# Fitting a nanobody to an ASCH domain-containing protein

How can a binder cover greasy side chains without stranding the charges beside them? That was the problem posed by this ASCH domain-containing protein, where a short helical stretch mixes isoleucine and tyrosine with aspartate and glutamate. Nothing here was measured: the structures were predicted, and each outcome came from comparing computed interfaces.

Target: MRVLAVKPKYAHNIIDGKKTIEVRSRETRIRERIAIYATSPEQKIIGTVEIVASSRCNDDIEYEIYKNEHLAPSEYYKEGKTCFWHLRRHLKFETPISYKPPKGAVVWSNFELPEGE

Starting nanobody: QVQLVESGGGLVQAGGSLTLSCVASGRTSNIYAVGWFRQAPGKEREFVAAIFLSDGSTNYADSVKGRFTISRDDAKNTVYLQMNSLKPEETAVYYCAALEVYIIGGRTVSKSYWGQGTQVTVSS

Structure prediction before any mutation:
């Protein structure tokens, strides 16, 4: 399963179902369930979520109108670069899984979920 | 096509109130959200408030929370901004904006429309 590294605040917002848009600098063709890794200081996989769509954010109007879905600060918007990854079907793990990303992993890594997750 | 017309701007004393209206006309069935923005002289346009037409949820800039209320009347294709306890620094041209949204093949496609703006002047 692909693992996405996310800062703890936003990672928990995703897995709690509060944040349904992830803000990134590139679109993605990935359409699958992914694991969410809460970075330092937590350093744990806290759950999974499905990427269902990707789009460019066309202007600051669209960015601010979707503020309740992305929960990201206004200064994260970059004209011509900001993209939305649309997330659905969040699943919070009962017990977060300790995880150490491979050396050189930046955005993505791979993790095999325990049976029953 | 969507046309937006703002009204309700004017001169008001600090601490006073105004209600802005945004009337949408034309092909309005695909409007997903309506927002208010403002631009003071020599400053960049900033977000004020938005309402999502599907569920009525709202979003506010921190500077206006508790003082401004966005609402809608679907029968009139009208969105309102109630502005209370106005401050002189809120003097600006206020713009209504509408966002159309489509999902095509797992992508979101969007289009924005702007009104002409209405001047709000808050005097000391």
């Amino acid at each position: 399963m692909r693992v996405l590294a996310v800062k703890p605040k936003y990672a928990h917002n995703i897995i709690d179902g509060k944040k349904t848009i992830e803000v990134r600098s590139r679109e993605t063709r990935i359409r699958e369930r992914i694991a969410i890794y809460a970075t330092s200081p937590e350093q744990k996989i806290i759950g999974t979520v499905e990427i269902v769509a990707s789009s460019r954010c066309n202007d600051d109007i669209e960015y601010e109108i979707y503020k309740n879905e992305h929960l990201a600060p206004s200064e994260y918007y970059k004209e011509g670069k900001t993209c939305f990854w649309h997330l659905r079907r969040h699943l919070k793990f009962e017990t977060p899984i300790s995880y150490k990303p491979p050396k050189g992993a930046v955005v993505w890594s791979n993790f095999e979920l325990p049976e029953g997750e | 096509q969507v046309q937006l017309v703002e009204s309700g701007g004017g001169l008001v004393q600090a601490g006073g109130s105004l209600t802005l209206s945004c009337v949408a006309s034309g092909r309005t069935s695909n409007i997903y959200a309506v927002g208010w923005f403002r631009q003071a002289p020599g400053k960049e346009r900033e977000f004020v408030a938005a309402i999502f037409l599907s569920d009525g949820s709202t979003n506010y800039a921190d500077s206006v929370k508790g003082r401004f209320t966005i609402s809608r009347d679907d029968a009139k294709n009208t969105v309102y901004l109630q502005m209370n306890s106005l401050k002189p620094e809120e003097t600006a041209v206020y713009y209504c904006a509408a966002l159309e949204v489509y999902i095509i093949g797992g992508r979101t496609v969007s289009k924005s429309y702007w009104g002409q703006g209405t001047q709000v002047t808050v005097s000391s």

Numbering runs sequentially along each chain, not by an antibody scheme. Each round mutated the parent, meaning the best nanobody so far, and mutated residues always belong to the binder.

## Round 1: Thr58Val, Asn59Gln, Ser112Val

In CDR2, Thr58 grazed target Asn68 and Asn59 rested against it. In CDR3, Ser112 hydrogen-bonded to target Asp59 and touched Ile61. The variant came out behind in the prediction and was dropped. It had no reliable pose to inspect, though valine cannot supply serine's side-chain hydrogen bond.

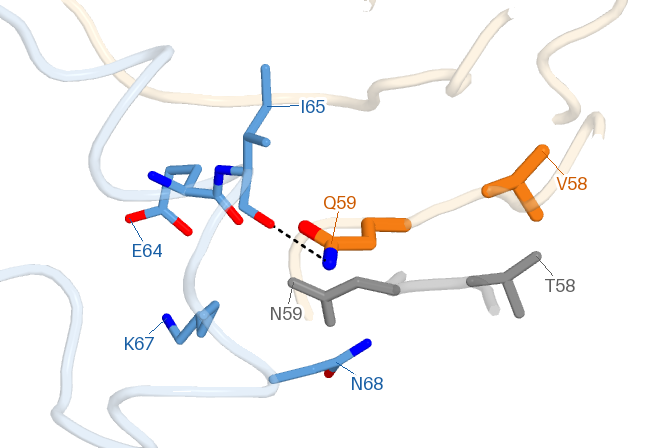
Asn59Gln and Thr58Val near target Glu64, Ile65, Lys67 and Asn68, with old side chains gray, new ones orange and target residues blue. Only one of the repeated predictions is pictured each time, with dashes for its possible hydrogen bonds; the text goes by what most predictions agree on, which may be fewer bonds.

## Round 2: Phe52Leu, Gly106His, Ser112Asp

Phe52 in CDR2 lay against target Ile65 and Tyr66, Gly106 in CDR3 brushed target Val52 and Ala53, and Ser112 bonded to target Asp59. The modelled interaction got weaker, so the parent stayed. The pose was uncertain, but leucine offers less flat packing surface, and aspartate may have repelled Asp59.

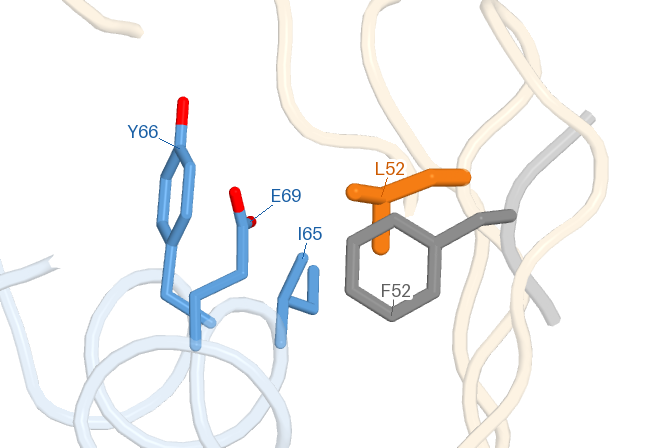
Phe52Leu beside target Ile65, Tyr66 and Glu69.

## Round 3: Ala50Trp, Arg107Thr

Ala50 in CDR2 touched target Ile65, while Arg107 in CDR3 formed a salt bridge with target Glu27. This pair fell behind in the prediction and was discarded. No dependable pose emerged; crowding by tryptophan or loss of the charge pair could have been responsible.

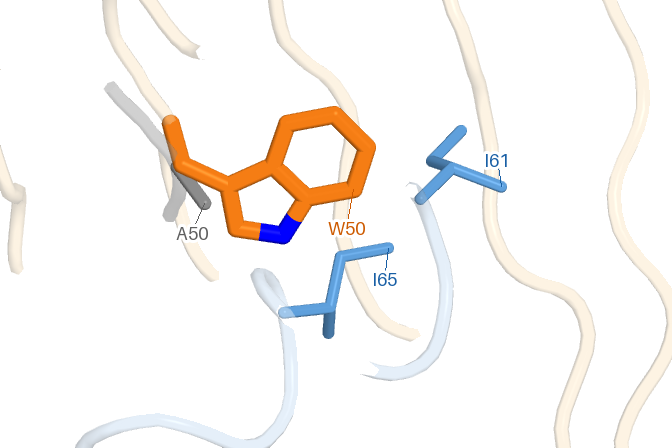
Ala50Trp beside target Ile61 and Ile65.

## Round 4: Ala33Ser, Ala97Leu, Ser110Thr

Ala33 in CDR1 met target Ile65. In CDR3, Ala97 met target Ile61, and Ser110 hydrogen-bonded to target Asn58 and Glu62. The prediction favored keeping the parent. The variant could not be placed with confidence, but all three side chains had grown, perhaps beyond the available room.

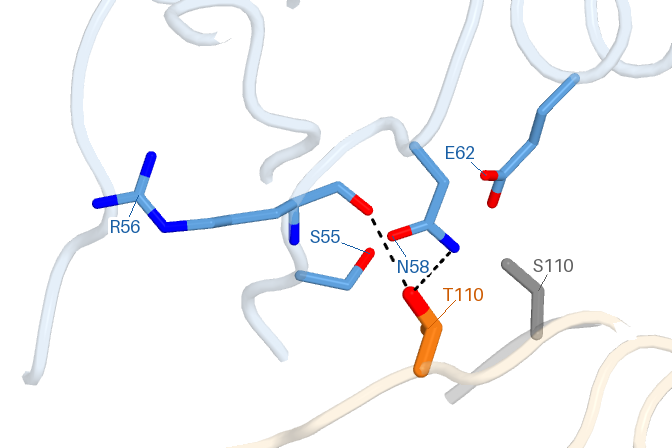
Ser110Thr near target Ser55, Arg56, Asn58 and Glu62.

## Round 5: Ala50Gly, Phe52Tyr, Ser110Arg

Ala50 and Phe52 together covered target Ile65, Phe52 also reached Tyr66, and Ser110 bonded to target Asn58 and Glu62. A weaker modelled interaction left the parent in place. With the pose unresolved, a lost methyl group, an added hydroxyl and a bulky arginine all remained possible causes.

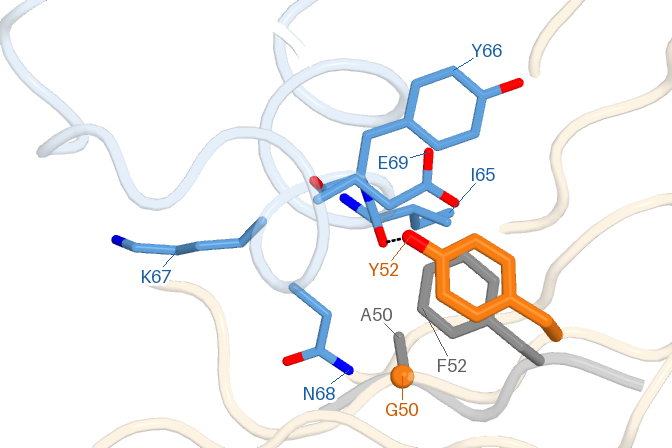
Phe52Tyr and Ala50Gly along target residues Ile65 to Glu69.

## Round 6: Tyr32Ala, Ala33Gly, Val34Ile

In CDR1, Tyr32 leaned on target Tyr66, Ala33 touched target Ile65, and Val34 had no lasting contact. The variant came out far ahead in the prediction and became the parent.

Ala32 made no steady contact, while Gly33 and Ile34 only skimmed target Ile65. The nanobody shifted, bringing its framework residues Phe37 and Trp114 against target Asp60. Binder Phe52 lost its packing on target Tyr66, and binder Ser110 its bond to target Asn58. Trimming CDR1 may have let the whole face settle better, although no mutation was tested alone.

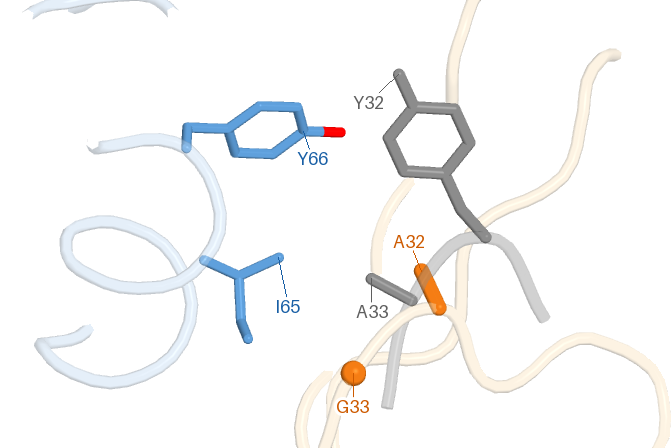
Tyr32Ala and Ala33Gly near target Ile65 and Tyr66.

## Round 7: Ala32His, Val101Ile, Ser110Ala

Ala32 had no steady partner. In CDR3, Val101 grazed target Tyr66, and Ser110 grazed target Glu62 and Tyr66. The modelled interaction weakened, and none of these mutations was kept. His32 brushed target Ile65, Ile101 brushed Tyr66, and Ala110 brushed Asn58 and Glu62. Such faint contacts did not explain the loss.

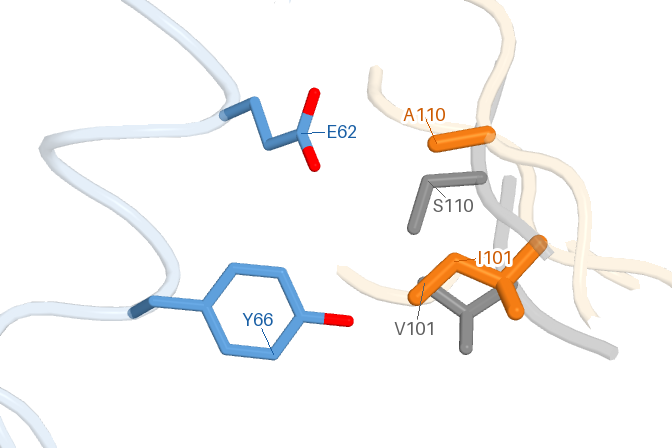
Ser110Ala and Val101Ile near target Glu62 and Tyr66.

## Round 8: Ser54Lys, Ala97Pro

Ser54 in CDR2 made no regular contact, and Ala97 sat against target Ile61. The modelled interaction got stronger, making this the new parent.

Lys54 found no partner, while Pro97 kept the Ile61 contact. Binder Ala50 and Phe52 regained packing on target Ile65 and Tyr66, respectively, and binder Asn59 hydrogen-bonded to the target Glu64 backbone. The framework gave up Phe37's contact with target Glu64 and Trp114's with Asp60. Compact, rigid proline may have steadied the base of CDR3, though lysine could also have helped near this acidic surface.

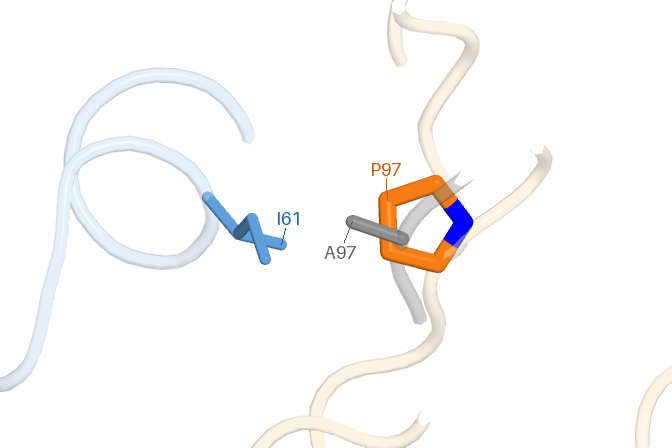
Ala97Pro beside target Ile61.

## Round 9: Gly56Asn, Val101Ile, Thr108Lys

Gly56 in CDR2 and Thr108 in CDR3 lacked steady contacts, and Val101 only just reached target Tyr66. These mutations came out ahead in the prediction and were carried forward.

Lys108 lay against target Ser55, hydrogen-bonded to the Arg56 backbone and formed a salt bridge with Glu62. Ile101 now packed against target Tyr66, while Asn56 stayed unengaged. Lysine's reach and charge offered a plausible explanation. Val101Ile had also been in the losing round 7, so its own value remained unclear.

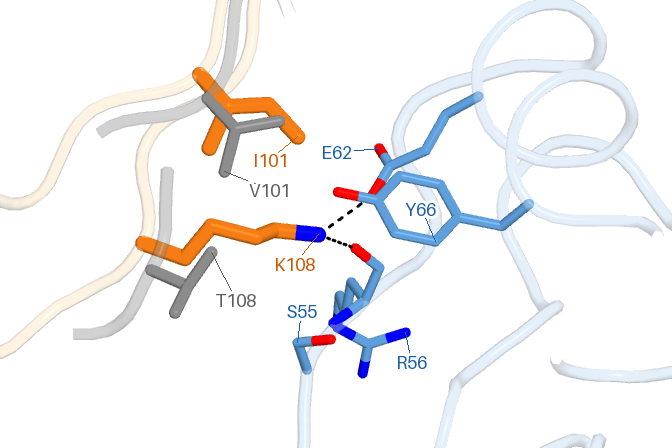
Thr108Lys and Val101Ile with target Ser55, Arg56, Glu62 and Tyr66.

## Round 10: Gly33Gln, Ser110Ala

Gly33 skimmed target Ile65, and Ser110 hydrogen-bonded to target Glu62. The variant landed far behind in the prediction and was rejected. No trustworthy pose was found. Glutamine may have crowded the helix, and alanine lacked the hydroxyl for Glu62.

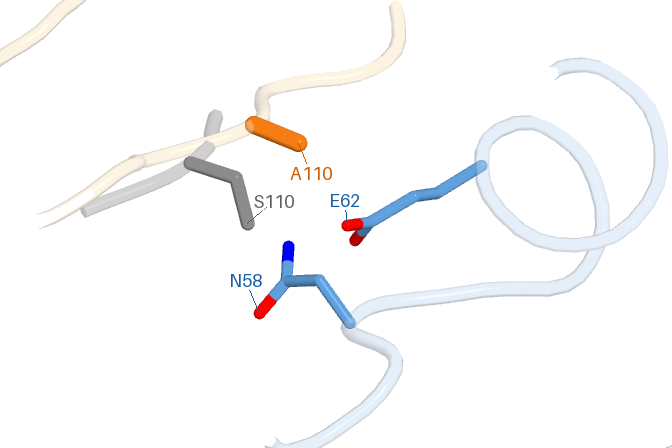
Ser110Ala near target Asn58 and Glu62.

## Round 11: Ser57Ile, Asn59Val, Ser110Trp

In CDR2, Ser57 hydrogen-bonded to target Asn68, while Asn59 bonded to the target Glu64 backbone and touched Lys67. Ser110 bonded to target Glu62. The modelled interaction became much weaker, and the parent stood. Although the pose was undetermined, replacing three small hydrogen-bonding residues with hydrophobic ones probably suited these polar partners poorly.

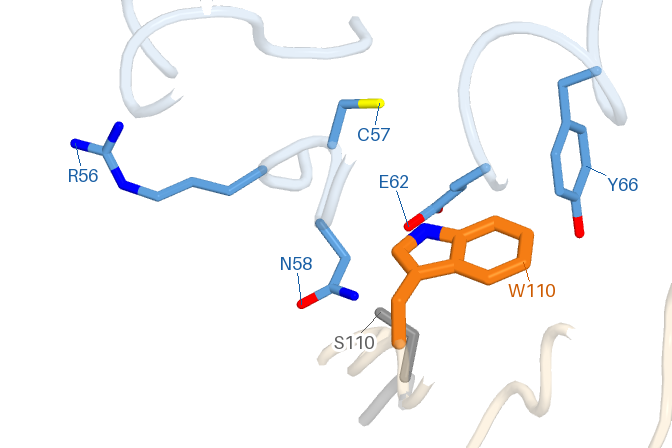
Ser110Trp, laid onto the parent's pose, near target Arg56, Asn58, Glu62 and Tyr66.

## Round 12: Thr58Tyr, Ser110Asn, Ser112Gly

Thr58 hydrogen-bonded through its backbone to target Asn68, Ser110 bonded to target Glu62, and Ser112 to target Asp59. The parent stayed ahead in the prediction and was retained.

Asn110 bonded to and packed against target Glu62 and Tyr66, but Tyr58 lost contact and Gly112 merely brushed target Asp59 and Ile61. Binder Phe37, Leu99 and Trp114 gained contacts, while Ala50, Phe52 and Asn59 each lost one. Loosening CDR2 may have outweighed the gains.

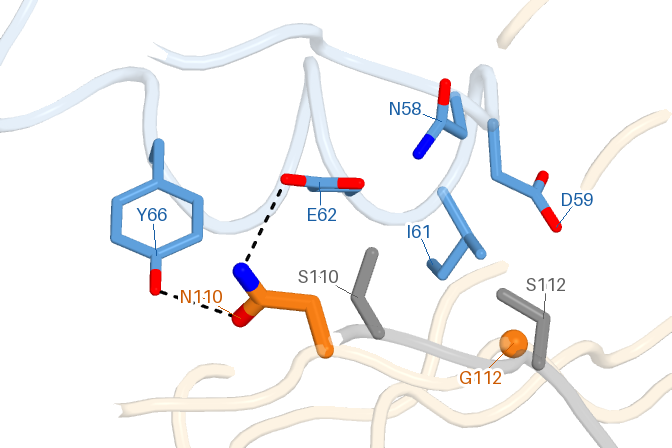
Ser110Asn and Ser112Gly among target Asn58, Asp59, Ile61, Glu62 and Tyr66.

## Round 13: Ala50Trp, Leu99Asn

Ala50 touched target Ile65, and Leu99 in CDR3 covered target Glu62 and Ile65. The prediction put this variant far behind, so it was set aside.

Trp50 packed against target Ile61 and Ile65, but Asn99 only grazed target Asp59. The pose moved, and despite some new contacts, binder Arg45 lost its salt bridge to target Asp60 and binder Phe52 left target Ile65. Tryptophan may have wedged the surfaces apart while asparagine removed a hydrophobic support.

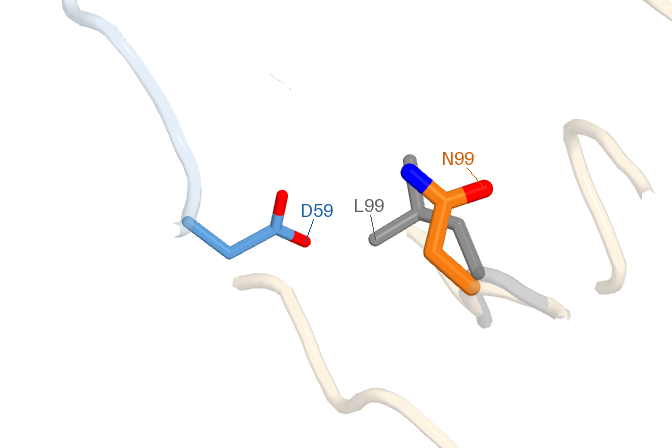
Leu99Asn near target Asp59, with the parent laid onto the new pose.

## Round 14: Leu53Phe, Ile103Tyr, Lys111His

Leu53 in CDR2 and Ile103 in CDR3 had no stable contacts, and Lys111 in CDR3 brushed target Asn58. The modelled interaction strengthened, and the variant took over as parent.

Phe53 and Tyr103 remained unengaged, and His111 still only brushed Asn58. However, binder Phe52 now touched target Glu69, and binder Lys54 formed a salt bridge with it. The benefit was probably indirect, perhaps through loop shape.

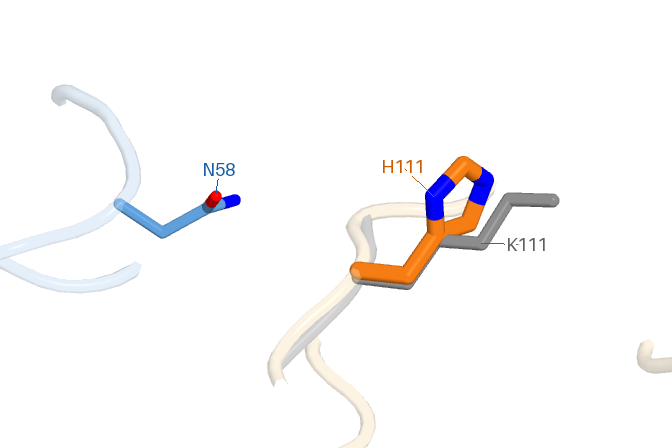
Lys111His near target Asn58.

## Round 15: Ser57Arg, His111Asn, Ser112Asn

Ser57 bonded to and rested on target Asn68, His111 grazed target Asn58, and Ser112 bonded to target Asp59. This set came out behind in the prediction and was not kept.

Arg57 still lay on target Asn68, now bonding to its backbone, and Asn111 lost contact. Asn112 kept the Asp59 bond and touched target Ile61, while binder Ile101 reached target Glu62. These contacts gave no clear reason for the decline.

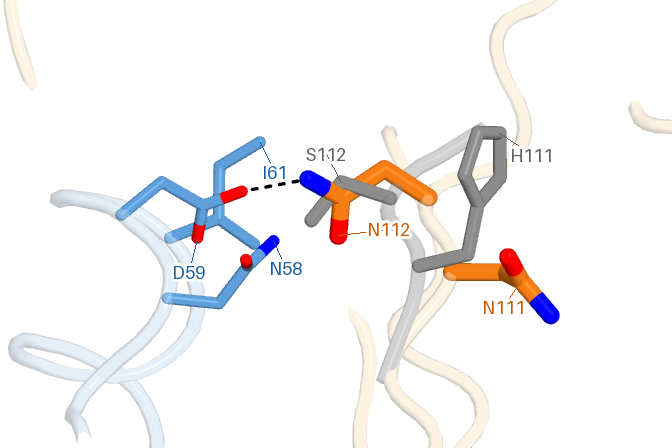
Ser112Asn and His111Asn near target Asn58, Asp59 and Ile61.

## What this target wants

The best design came from round 14 and combined the mutations of rounds 6, 8, 9 and 14. It finished far ahead of the start in the prediction, with a confidently modelled interface.

Final nanobody: QVQLVESGGGLVQAGGSLTLSCVASGRTSNIAGIGWFRQAPGKEREFVAAIFFKDNSTNYADSVKGRFTISRDDAKNTVYLQMNSLKPEETAVYYCPALEIYYIGGRKVSHSYWGQGTQVTVSS

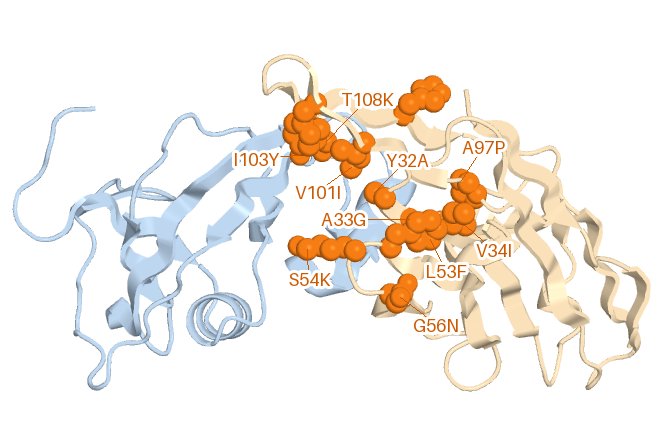
The final complex, with the target pale blue, the binder pale orange and side chains that differ from the start as orange spheres.

The predictions favored a hydrophobic center. Binder Phe37, Pro97 and Trp114 covered target Ile61, while binder Ala50, Phe52, Leu99 and Ile101 shared target Ile65 and Tyr66.

Around that center, they favored positive charges, with binder Arg45, Lys108 and Lys54 meeting target Asp60, Glu62 and Glu69, respectively. Small polar residues completed the rim: binder Ser57 and the Thr58 backbone at target Asn68, binder Asn59 at target Glu64, and binder Ser110 and Ser112 at target Asn58 and Asp59.

Mutations mostly came in inseparable groups, so the warnings are tentative. The predictions favored keeping binder positions 32, 33 and 50 small, position 52 phenylalanine and position 99 hydrophobic. They went against greasy replacements on the polar rim, and against every variant that altered Ser110 or Ser112.